Researcher: The binder covers a patch where a helix of the target runs beside a strand and its neighbouring loops. The target is ribosome-binding factor A from an unclassified Candidatus Dependentiae bacterium, possibly just one domain of it.

Target sequence: MKSVSEIKRARKESQLQRVVSQLLLEQTLDDPILKGIFVNRAELNPKKTVCTVLFYSELGKEHFEKILQHLILYKPSLRSAIAREVPGRYTPDIVFRYDDQLIKQLALENLIESLKD

Starting 92-residue minibinder: QEEEEEPDVEVHIEYASPKGSEAAREVVRRIVRKIKRELRRRGIKRYEIYIQQAGPGPNFYWLVLLRFPDGRKAAVFYRVSGKDAEFELEIR

Structure prediction before any mutation:
């Protein structure tokens, strides 16, 4: 059974993912460098001081790594949007990572699919 | 009945679908049709539609952004659950 603390953290993670995804899509309208990536999920550490935003790129991890320094320029805007739209006493620091777990999961699903009749 | 499309409607589709594009195209087509119908009902004829599949995986959502000539924007999170989708349009 999930604790109240775990439920609240998961709810905040979902809110963070939505706010970040929307802001970045809005920026893609005028910043084509952002095309081809999307936010898969957001994770809060247990203390809720750091939000790790996990990305997927259609062009792969190397593409994400190439644009990471450009993506970092959006941290102030993201923190402002989070402060306005996500309830909480403090706005977490934001870290960007590639979602390697998603890639592993997709590779396993592709293997299973290839074995079906 | 078919209606003639206005030349000012632009649809921009950007999605990353790890499981393949065919099912994603059908969902996107349905989303676009619903949005066009609702906006026509509201008398709105000029807009841009941007659609992105968004996480969390493996249960992806569809984020839809509308942009209007006056600078207003609307965001819709579209979740496919069975045959009906949650659709809430809020213009800001």
């Amino acid at each position: 059974m999930k604790s109240v603390s775990e439920i609240k953290r998961a709810r905040k993670e979902s809110q963070l993912q939505r706010v970040v995804s929307q802001l970045l899509l809005e920026q893609t309208l005028d910043d084509p460098i952002l095309k081809g990536i999307f936010v898969n999920r957001a994770e809060l550490n247990p203390k809720k001081t750091v939000c790790t935003v996990l990305f997927y790129s259609e062009l792969g991890k190397e593409h994400f790594e190439k644009i990471l320094q450009h993506l970092i320029l959006y941290k102030p805007s993201l923190r402002s949007a989070i402060a306005r739209e996500v309830p909480g006493r403090y706005t977490p620091d934001i870290v960007f990572r590639y979602d390697d777990q998603l890639i592993k999961q997709l590779a396993l699903e592709n293997l299973i699919e290839s074995l079906k009749d | 009945q078919e209606e003639e499309e206005e030349p000012d409607v632009e649809v921009h589709i950007e999605y990353a679908s790890p499981k393949g594009s065919e099912a994603a195209r059908e969902v996107v087509r349905r989303i676009v049709r619903k949005i066009k119908r609702e906006l026509r009902r509201r008398g709105i004829k000029r807009y841009e539609i941007y659609i992105q599949q968004a996480g969390p995986g493996p249960n992806f959502y569809w984020l839809v952004l509308l942009r209007f000539p006056d600078g207003r924007k609307a965001a819709v999170f579209y979740r496919v659950s069975g045959k009906d989708a949650e659709f809430e349009l809020e213009i800001r």

Modeller: Every structure and binding outcome here is computed, not measured. Each trial's swaps are made in the running best and judged against it.

Researcher: Trial 1 makes K19R, L65Y and R92K. The binder's Lys19 grazes target Glu109, Leu65 packs on target Leu25, Glu26 and Leu29, and Arg92 forms a salt bridge with target Glu85. Does this hurt binding?

Modeller: Yes, predicted binding suffers, and no reliable pose emerges. Tyrosine may crowd the target helix, or lysine may pair less well with Glu85.

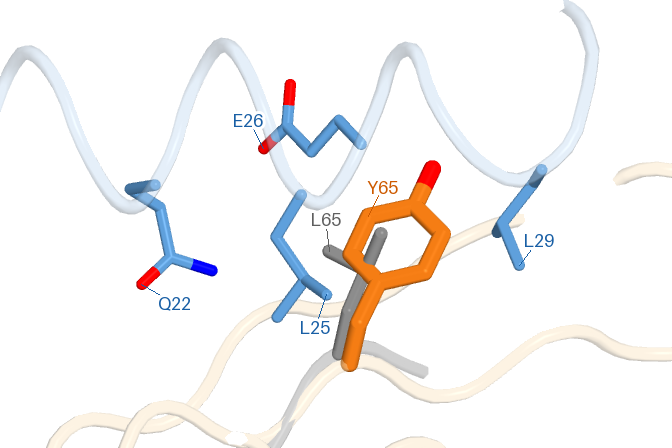
L65Y beside target Leu25, Glu26 and Leu29, with the old side chain gray, the new one orange and target residues blue. Dashes in these pictures mark polar contacts in a single prediction; the text follows the consensus of the predictions, so the two can differ.

Researcher: Trial 2 makes P18Q, A54E, P56K and F60N. The old residues only brush the target: Pro18 at Leu106, Ala54 at Gln17 and Val39, Pro56 at Asn40 and Arg41, Phe60 at Asn40 and Leu102. Does this improve binding?

Modeller: No, it is predicted to be worse, with the placement uncertain. Polar replacements may suit the target's leucines and valine poorly.

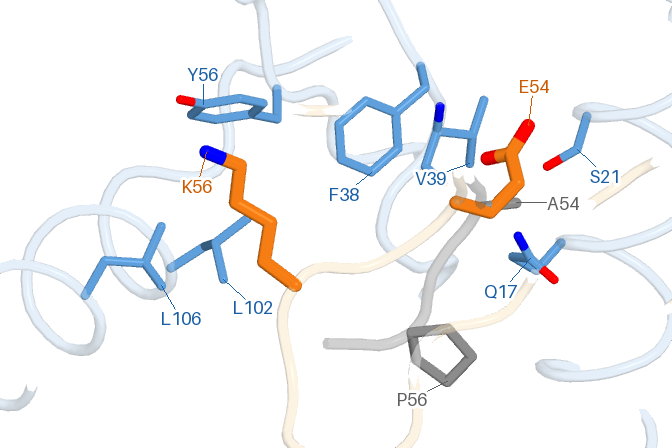
P56K and A54E laid onto the earlier pose, with target Val39, Tyr56 and Leu102.

Researcher: Trial 3 makes A54N and F77Y. Ala54 lightly touches target Gln17 and Val39, and Phe77 rests on target Arg18. Is this deleterious?

Modeller: Yes, deleterious in the prediction. Both swaps add polar groups, but without a trustworthy pose the cause is unclear.

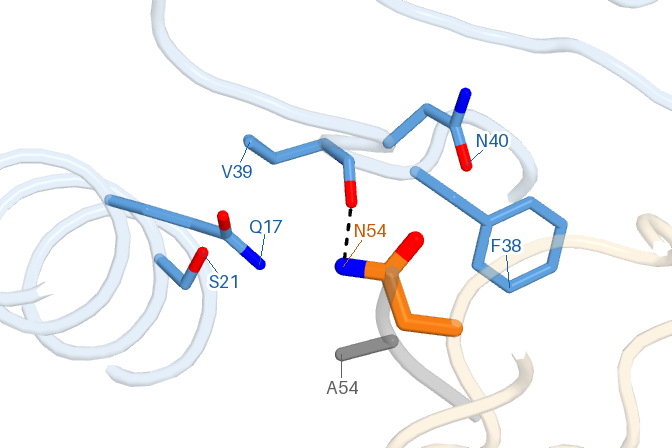
A54N with target Gln17, Val39 and Asn40.

Researcher: Trial 4 makes Q52K and A54G. Gln52 packs on target Leu25 and Phe38 and hydrogen-bonds to the backbone of target Ile37, while Ala54 has those same light contacts. Does this hurt?

Modeller: Yes, modelled binding is worse and the pose is uncertain. Lysine may put a charge on a nonpolar patch, and glycine may loosen the binder's strand.

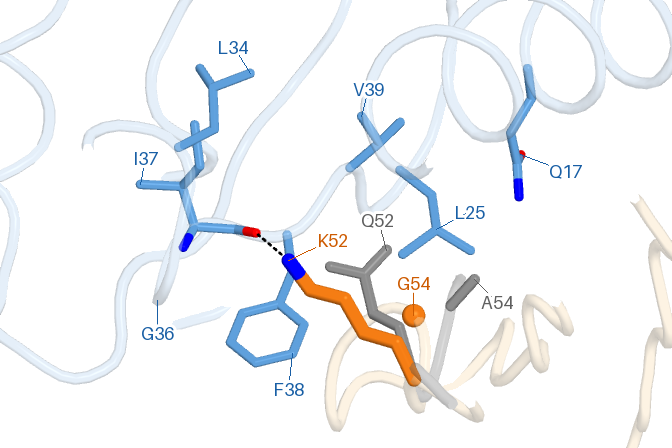
Q52K and A54G with target Leu25, Ile37 and Phe38.

Researcher: Trial 5 makes P58V, L63I and L65F. Pro58 skims target Gln105 and Glu109, Leu63 sits on target Ser21 and Leu25, and Leu65 on target Leu25, Glu26 and Leu29. Does binding improve?

Modeller: No, it is predicted to be far worse, with no dependable pose. The swaps are all nonpolar, so shape may be the difficulty.

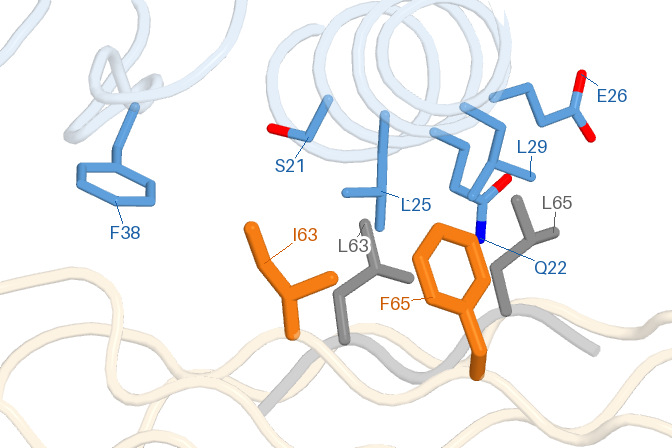
L65F and L63I with target Ser21, Leu25 and Leu29.

Researcher: Trial 6 makes E14S, Y15F, Y50F and Q52E. Glu14 hydrogen-bonds to the backbone of target Gly36, Tyr15 grazes target Glu58, Tyr50 packs on target Leu29, and Gln52 meets target Leu25, Ile37 and Phe38. Is this deleterious?

Modeller: Yes, strongly so in the prediction, and the binder finds no convincing position. Two hydrogen bonds are at risk, and Glu52 could again bring charge to a nonpolar patch.

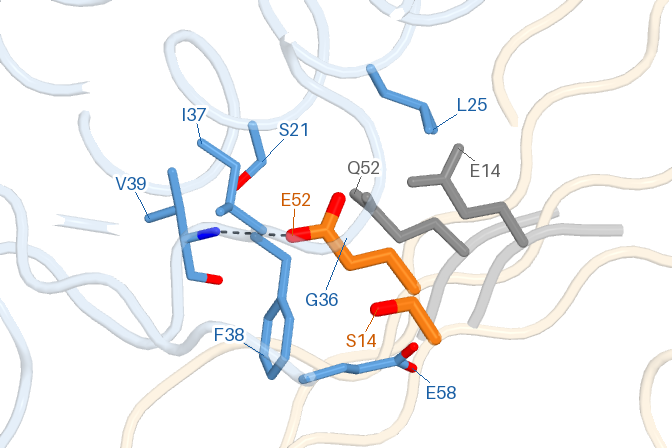
Q52E and E14S with target Gly36, Ile37 and Phe38.

Researcher: Trial 7 makes P18S, Y50F, P56F and A75L. Pro18 brushes target Leu106, Tyr50 lies on target Leu29, Pro56 brushes target Asn40 and Arg41, and Ala75 packs on target Gln22. Does this hurt?

Modeller: No, it is predicted to help, and becomes the running best. The pose shifts. Ser18's backbone hydrogen-bonds to target Glu58, while Phe56 packs on target Asn40 and Leu102 and bonds to Asn40 through its backbone. Phe50 stays on target Leu29, Leu75 only skims target Gln22 and Glu26, and Leu65 leaves target Leu25. The new loop contacts may explain the gain, though no swap is isolated.

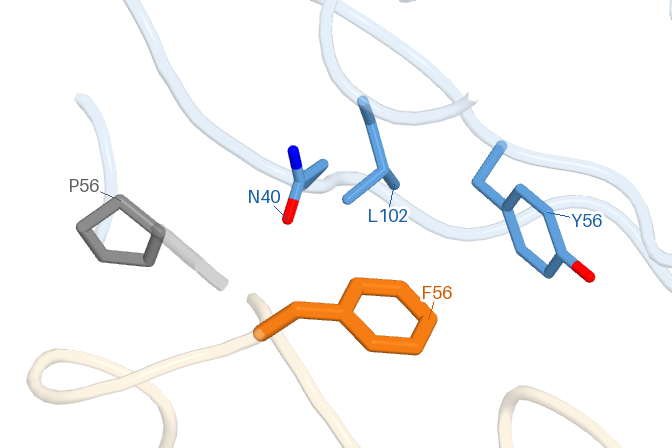
P56F, with the old binder laid onto the new pose, beside target Asn40, Tyr56 and Leu102.

Researcher: Trial 8 makes E14K, K19R, A54L and L63F. Glu14 now packs on target Phe38, Lys19 has no lasting contact, Ala54 grazes target Val39, and Leu63 meets target Ser21 and Gln22. Does binding improve?

Modeller: No, predicted binding is far worse and the pose unreliable. The added bulk may hold the binder's sheet away, and the charge reversal could contribute.

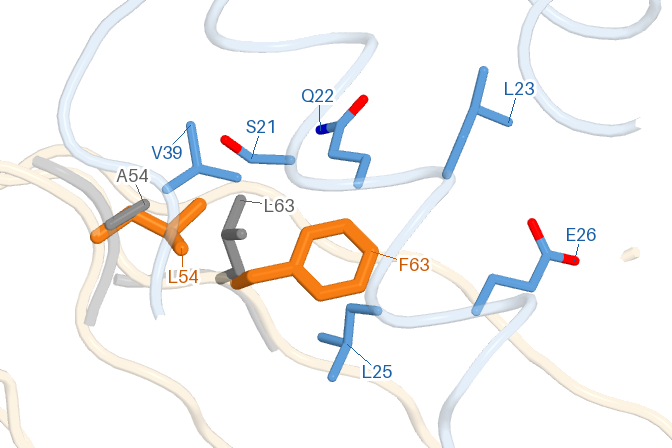
L63F and A54L laid onto the earlier pose, with target Ser21, Gln22 and Val39.

Researcher: Trial 9 makes F50W and L63I. Phe50 rests on target Leu29, and Leu63 on target Ser21 and Gln22. Is this deleterious?

Modeller: Yes, modelled binding declines, without a clear pose. Tryptophan may be too large, or isoleucine may fit the helix poorly.

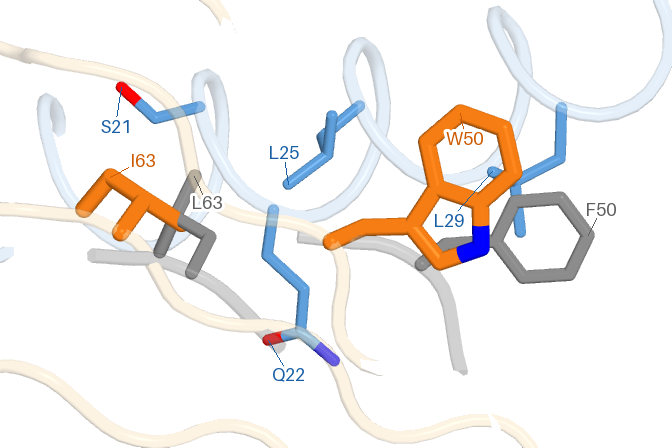
L63I and F50W with target Ser21, Gln22 and Leu29.

Researcher: Trial 10 makes L65P and K73L. Leu65 packs on target Glu26 and Leu29, and Lys73 hydrogen-bonds to that glutamate's backbone. Does this hurt?

Modeller: Yes, heavily in the prediction, and no pose is credible. Proline probably disrupts the binder's strand, and leucine cannot supply lysine's side-chain hydrogen bond.

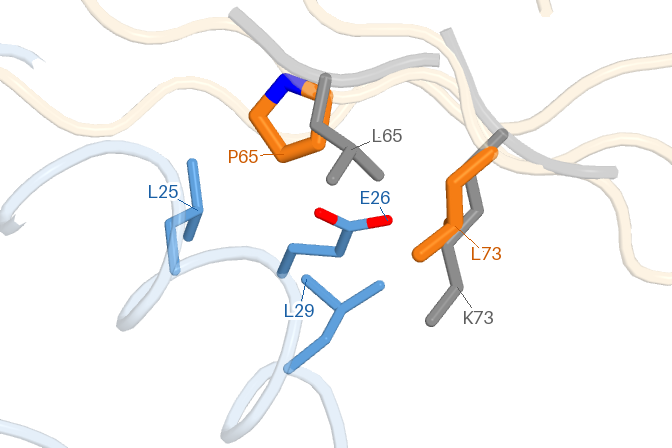
L65P and K73L laid onto the earlier pose, with target Leu25, Glu26 and Leu29.

Researcher: Trial 11 makes E6D, A16N and F77Y. Glu6 has no steady contact, Ala16 packs on target Phe38, and Phe77 on target Arg18. Does binding improve?

Modeller: Yes, by prediction, so this becomes the running best. Asn16 keeps target Phe38, adds target Tyr56 and Leu102, and hydrogen-bonds to target Asn40. Tyr77 stays on target Arg18, and Asp6 remains free. Ser17, Ala54 and Phe56 gain packing on target Leu106, Asn40 and Arg41 respectively, though Ser18 and Phe56 lose their backbone bonds. Asparagine's ability to both pack and bond may drive the gain.

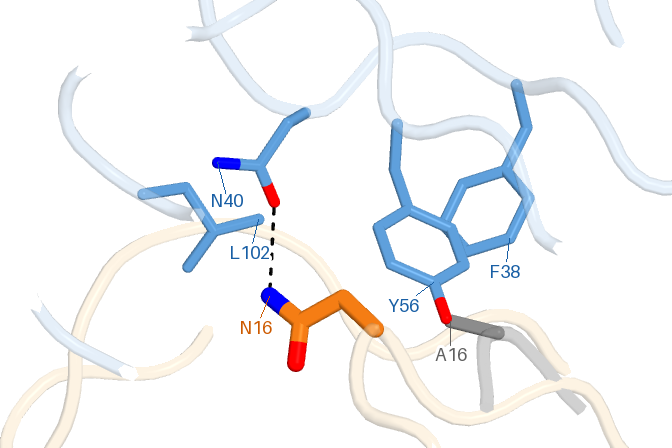
A16N with target Phe38, Asn40, Tyr56 and Leu102.

Researcher: Trial 12 makes Q53R and A54Y. Gln53 brushes target Phe38 and Asn40, and Ala54 packs on that Asn40. Is this deleterious?

Modeller: Yes, predicted binding falls sharply and the placement is uncertain. There may be too little room for such large side chains beside the target strand.

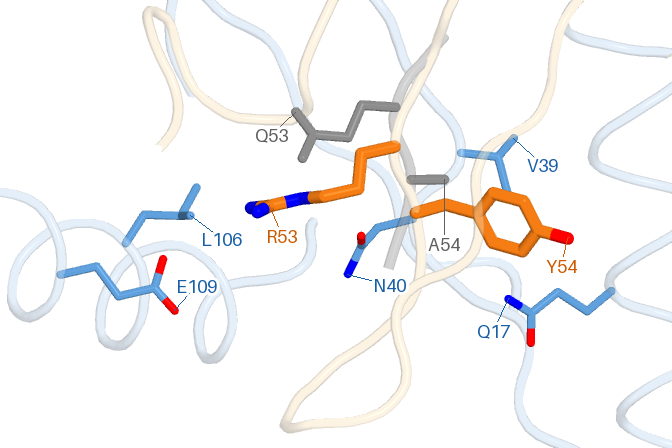
A54Y and Q53R with target Gln17, Val39 and Asn40.

Researcher: Trial 13 makes A54N and L63V. Ala54 sits on target Asn40, and Leu63 on target Ser21. Does this hurt?

Modeller: No, it helps in the prediction and becomes the running best. Asn54 packs on target Val39, and Val63 on target Ser21, Gln22 and Leu25. Ser18 bonds to target Glu58 through backbone and side chain, and Phe56 gains target Tyr56, while Asn16 loses target Asn40, Tyr56 and Leu102. The smaller valine may let the sheet settle closer. A54N and F77Y lost together in trial 3, yet both are now carried, so their surroundings seem to matter.

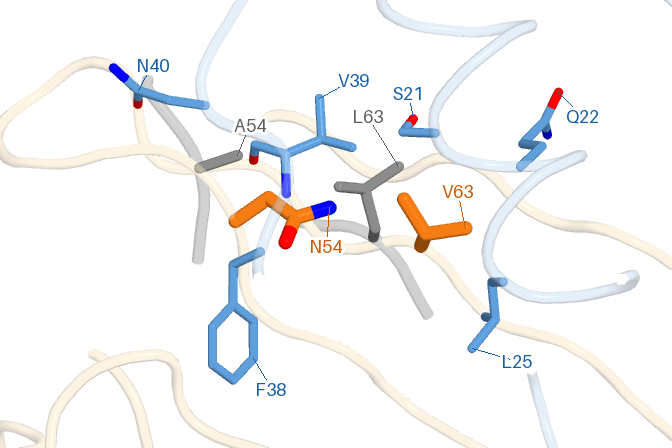
L63V and A54N with target Ser21, Gln22, Leu25 and Val39.

Researcher: Trial 14 makes Q52N, G55K, V64L and L75Y. Gln52 packs on target Leu25 and Phe38, and Leu75 on target Gln22 and Glu26. Gly55 grazes target Val39 and Asn40, and Val64 target Leu25. Does binding improve?

Modeller: No, it is predicted to be much worse, with no reliable pose. Asparagine may lack glutamine's reach, while the other swaps may crowd the interface.

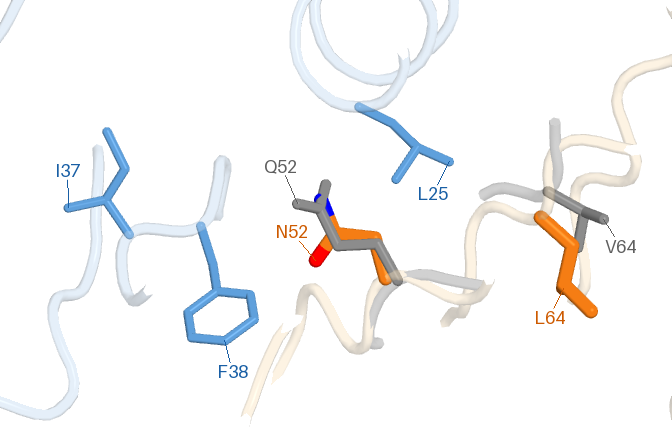
Q52N and V64L with target Leu25, Ile37 and Phe38.

Researcher: Trial 15 makes S17P and F56M. Ser17 brushes target Glu58, and Phe56 packs on target Tyr56 and Leu102. Is this deleterious?

Modeller: Yes, deleterious as modelled. Pro17 packs on target Tyr56, Leu102 and Leu106, Met56 on target Leu102 and Gln105, and Asn16 regains target Tyr56. However, Ser18 loses both bonds to target Glu58, and Arg92 its salt bridge to target Glu85. Those losses and the missing aromatic ring may outweigh the new packing.

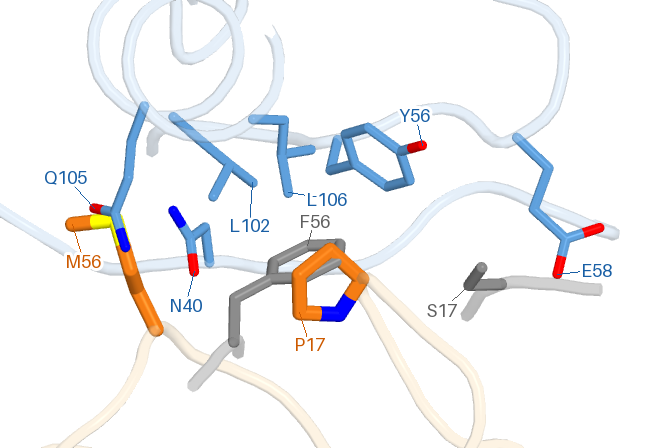
F56M and S17P with target Tyr56, Glu58, Leu102 and Leu106.

Researcher: Trial 16 makes E3V and G82D. Neither old residue has a steady contact with the target. Does this hurt?

Modeller: No, it is predicted to help, and becomes the running best. Neither new residue makes steady contact either, so contacts don't explain the gain.

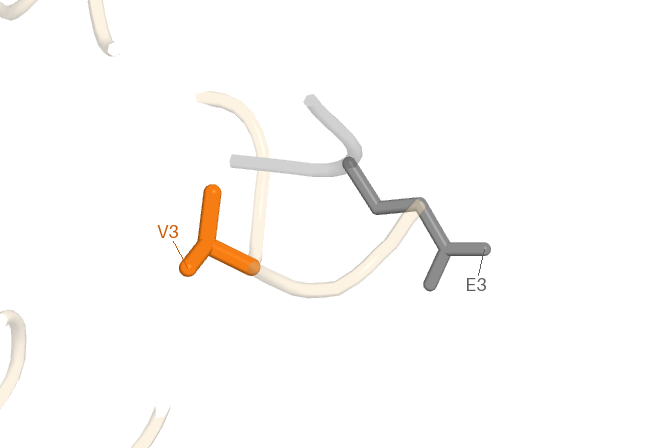
E3V, with the old binder laid onto the new pose and no target residue close enough to draw.

Researcher: Trial 17 makes K45R and E86N, at loop residues without lasting target contacts. Does binding improve?

Modeller: No, the prediction is roughly neutral, so the running best stands. The new side chains also stay free, which may be why little changes.

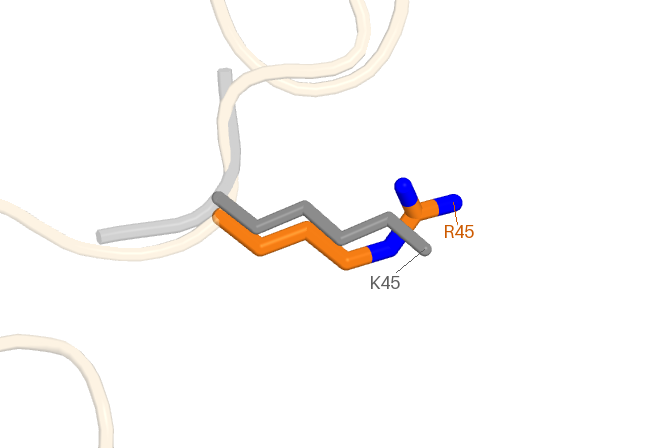
K45R, with no target residue close enough to draw.

Researcher: Trial 18 makes V27K and K83P. Neither Val27, in the binder's helix, nor Lys83, in a loop, steadily touches the target. Is this deleterious?

Modeller: Yes, predicted binding is worse. The new residues make no steady contact, but others rearrange. Asn54, Gly55 and Phe56 gain hydrogen bonds to target Ser21, Val39 and Asn40 respectively. Tyr61 loses its bonds to the backbone of target Val39 and Asn40, and Leu75 leaves target Glu26. The swaps may act indirectly, through the binder's fold.

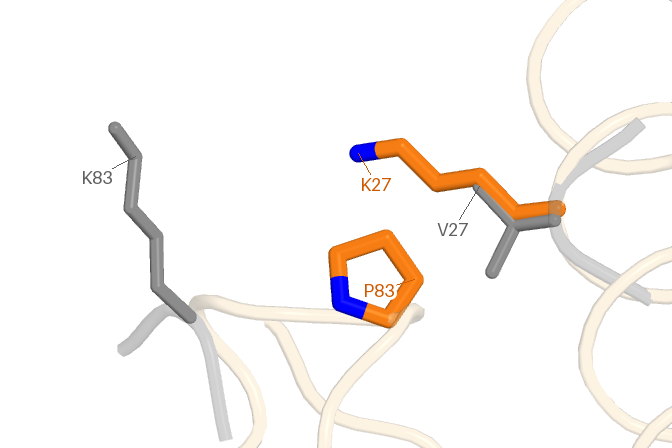
V27K and K83P, with no target residue close enough to draw.

Researcher: Which design is best overall?

Modeller: The one from trial 16, which also carries the swaps from trials 7, 11 and 13. It is predicted to bind far better than the start, with a confidently modelled interface.

Final sequence: QEVEEDPDVEVHIEYNSSKGSEAAREVVRRIVRKIKRELRRRGIKRYEIFIQQNGFGPNFYWVVLLRFPDGRKALVYYRVSDKDAEFELEIR

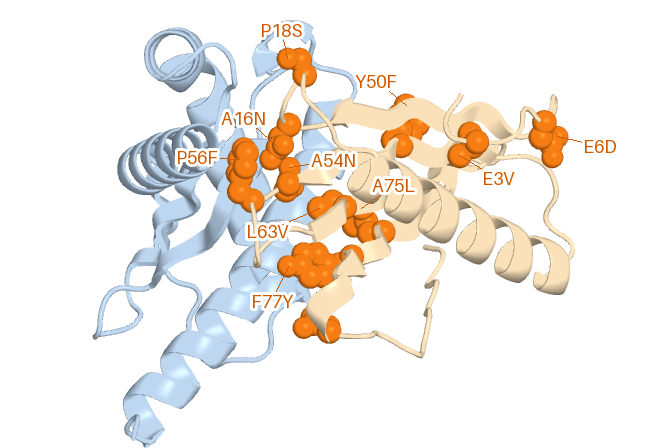
The whole final complex, with the target pale blue, the binder pale orange and side chains that differ from the start as orange spheres.

Researcher: What does this target want from a binder?

Modeller: The predictions favor nonpolar side chains of closely matched size along the target helix from Ser21 to Leu29, supplied by the binder's Phe50, Val63, Leu65 and Leu75. Around them, Arg67 and Arg92 form salt bridges with target Asp30 and Glu85, Lys73 lies on target Glu26, and Tyr77 packs on target Arg18 and hydrogen-bonds to target Gln17.

Along the target strand, they favor Glu14, Asn16 and Gln52 against target Phe38, a modest Asn54 against target Val39, and Tyr61 bonding to the backbone of target Val39 and Asn40. In the binder's loops, aromatic Phe56 covers target Tyr56, Leu102 and Leu106, and polar Ser18 bonds to target Glu58.

They disfavor variants with charge or a shorter side chain at binder position 52, bulk at 54, isoleucine or phenylalanine at 63, and an aromatic ring or proline at 65. Those swaps always came with others, so each is a caution rather than an isolated effect.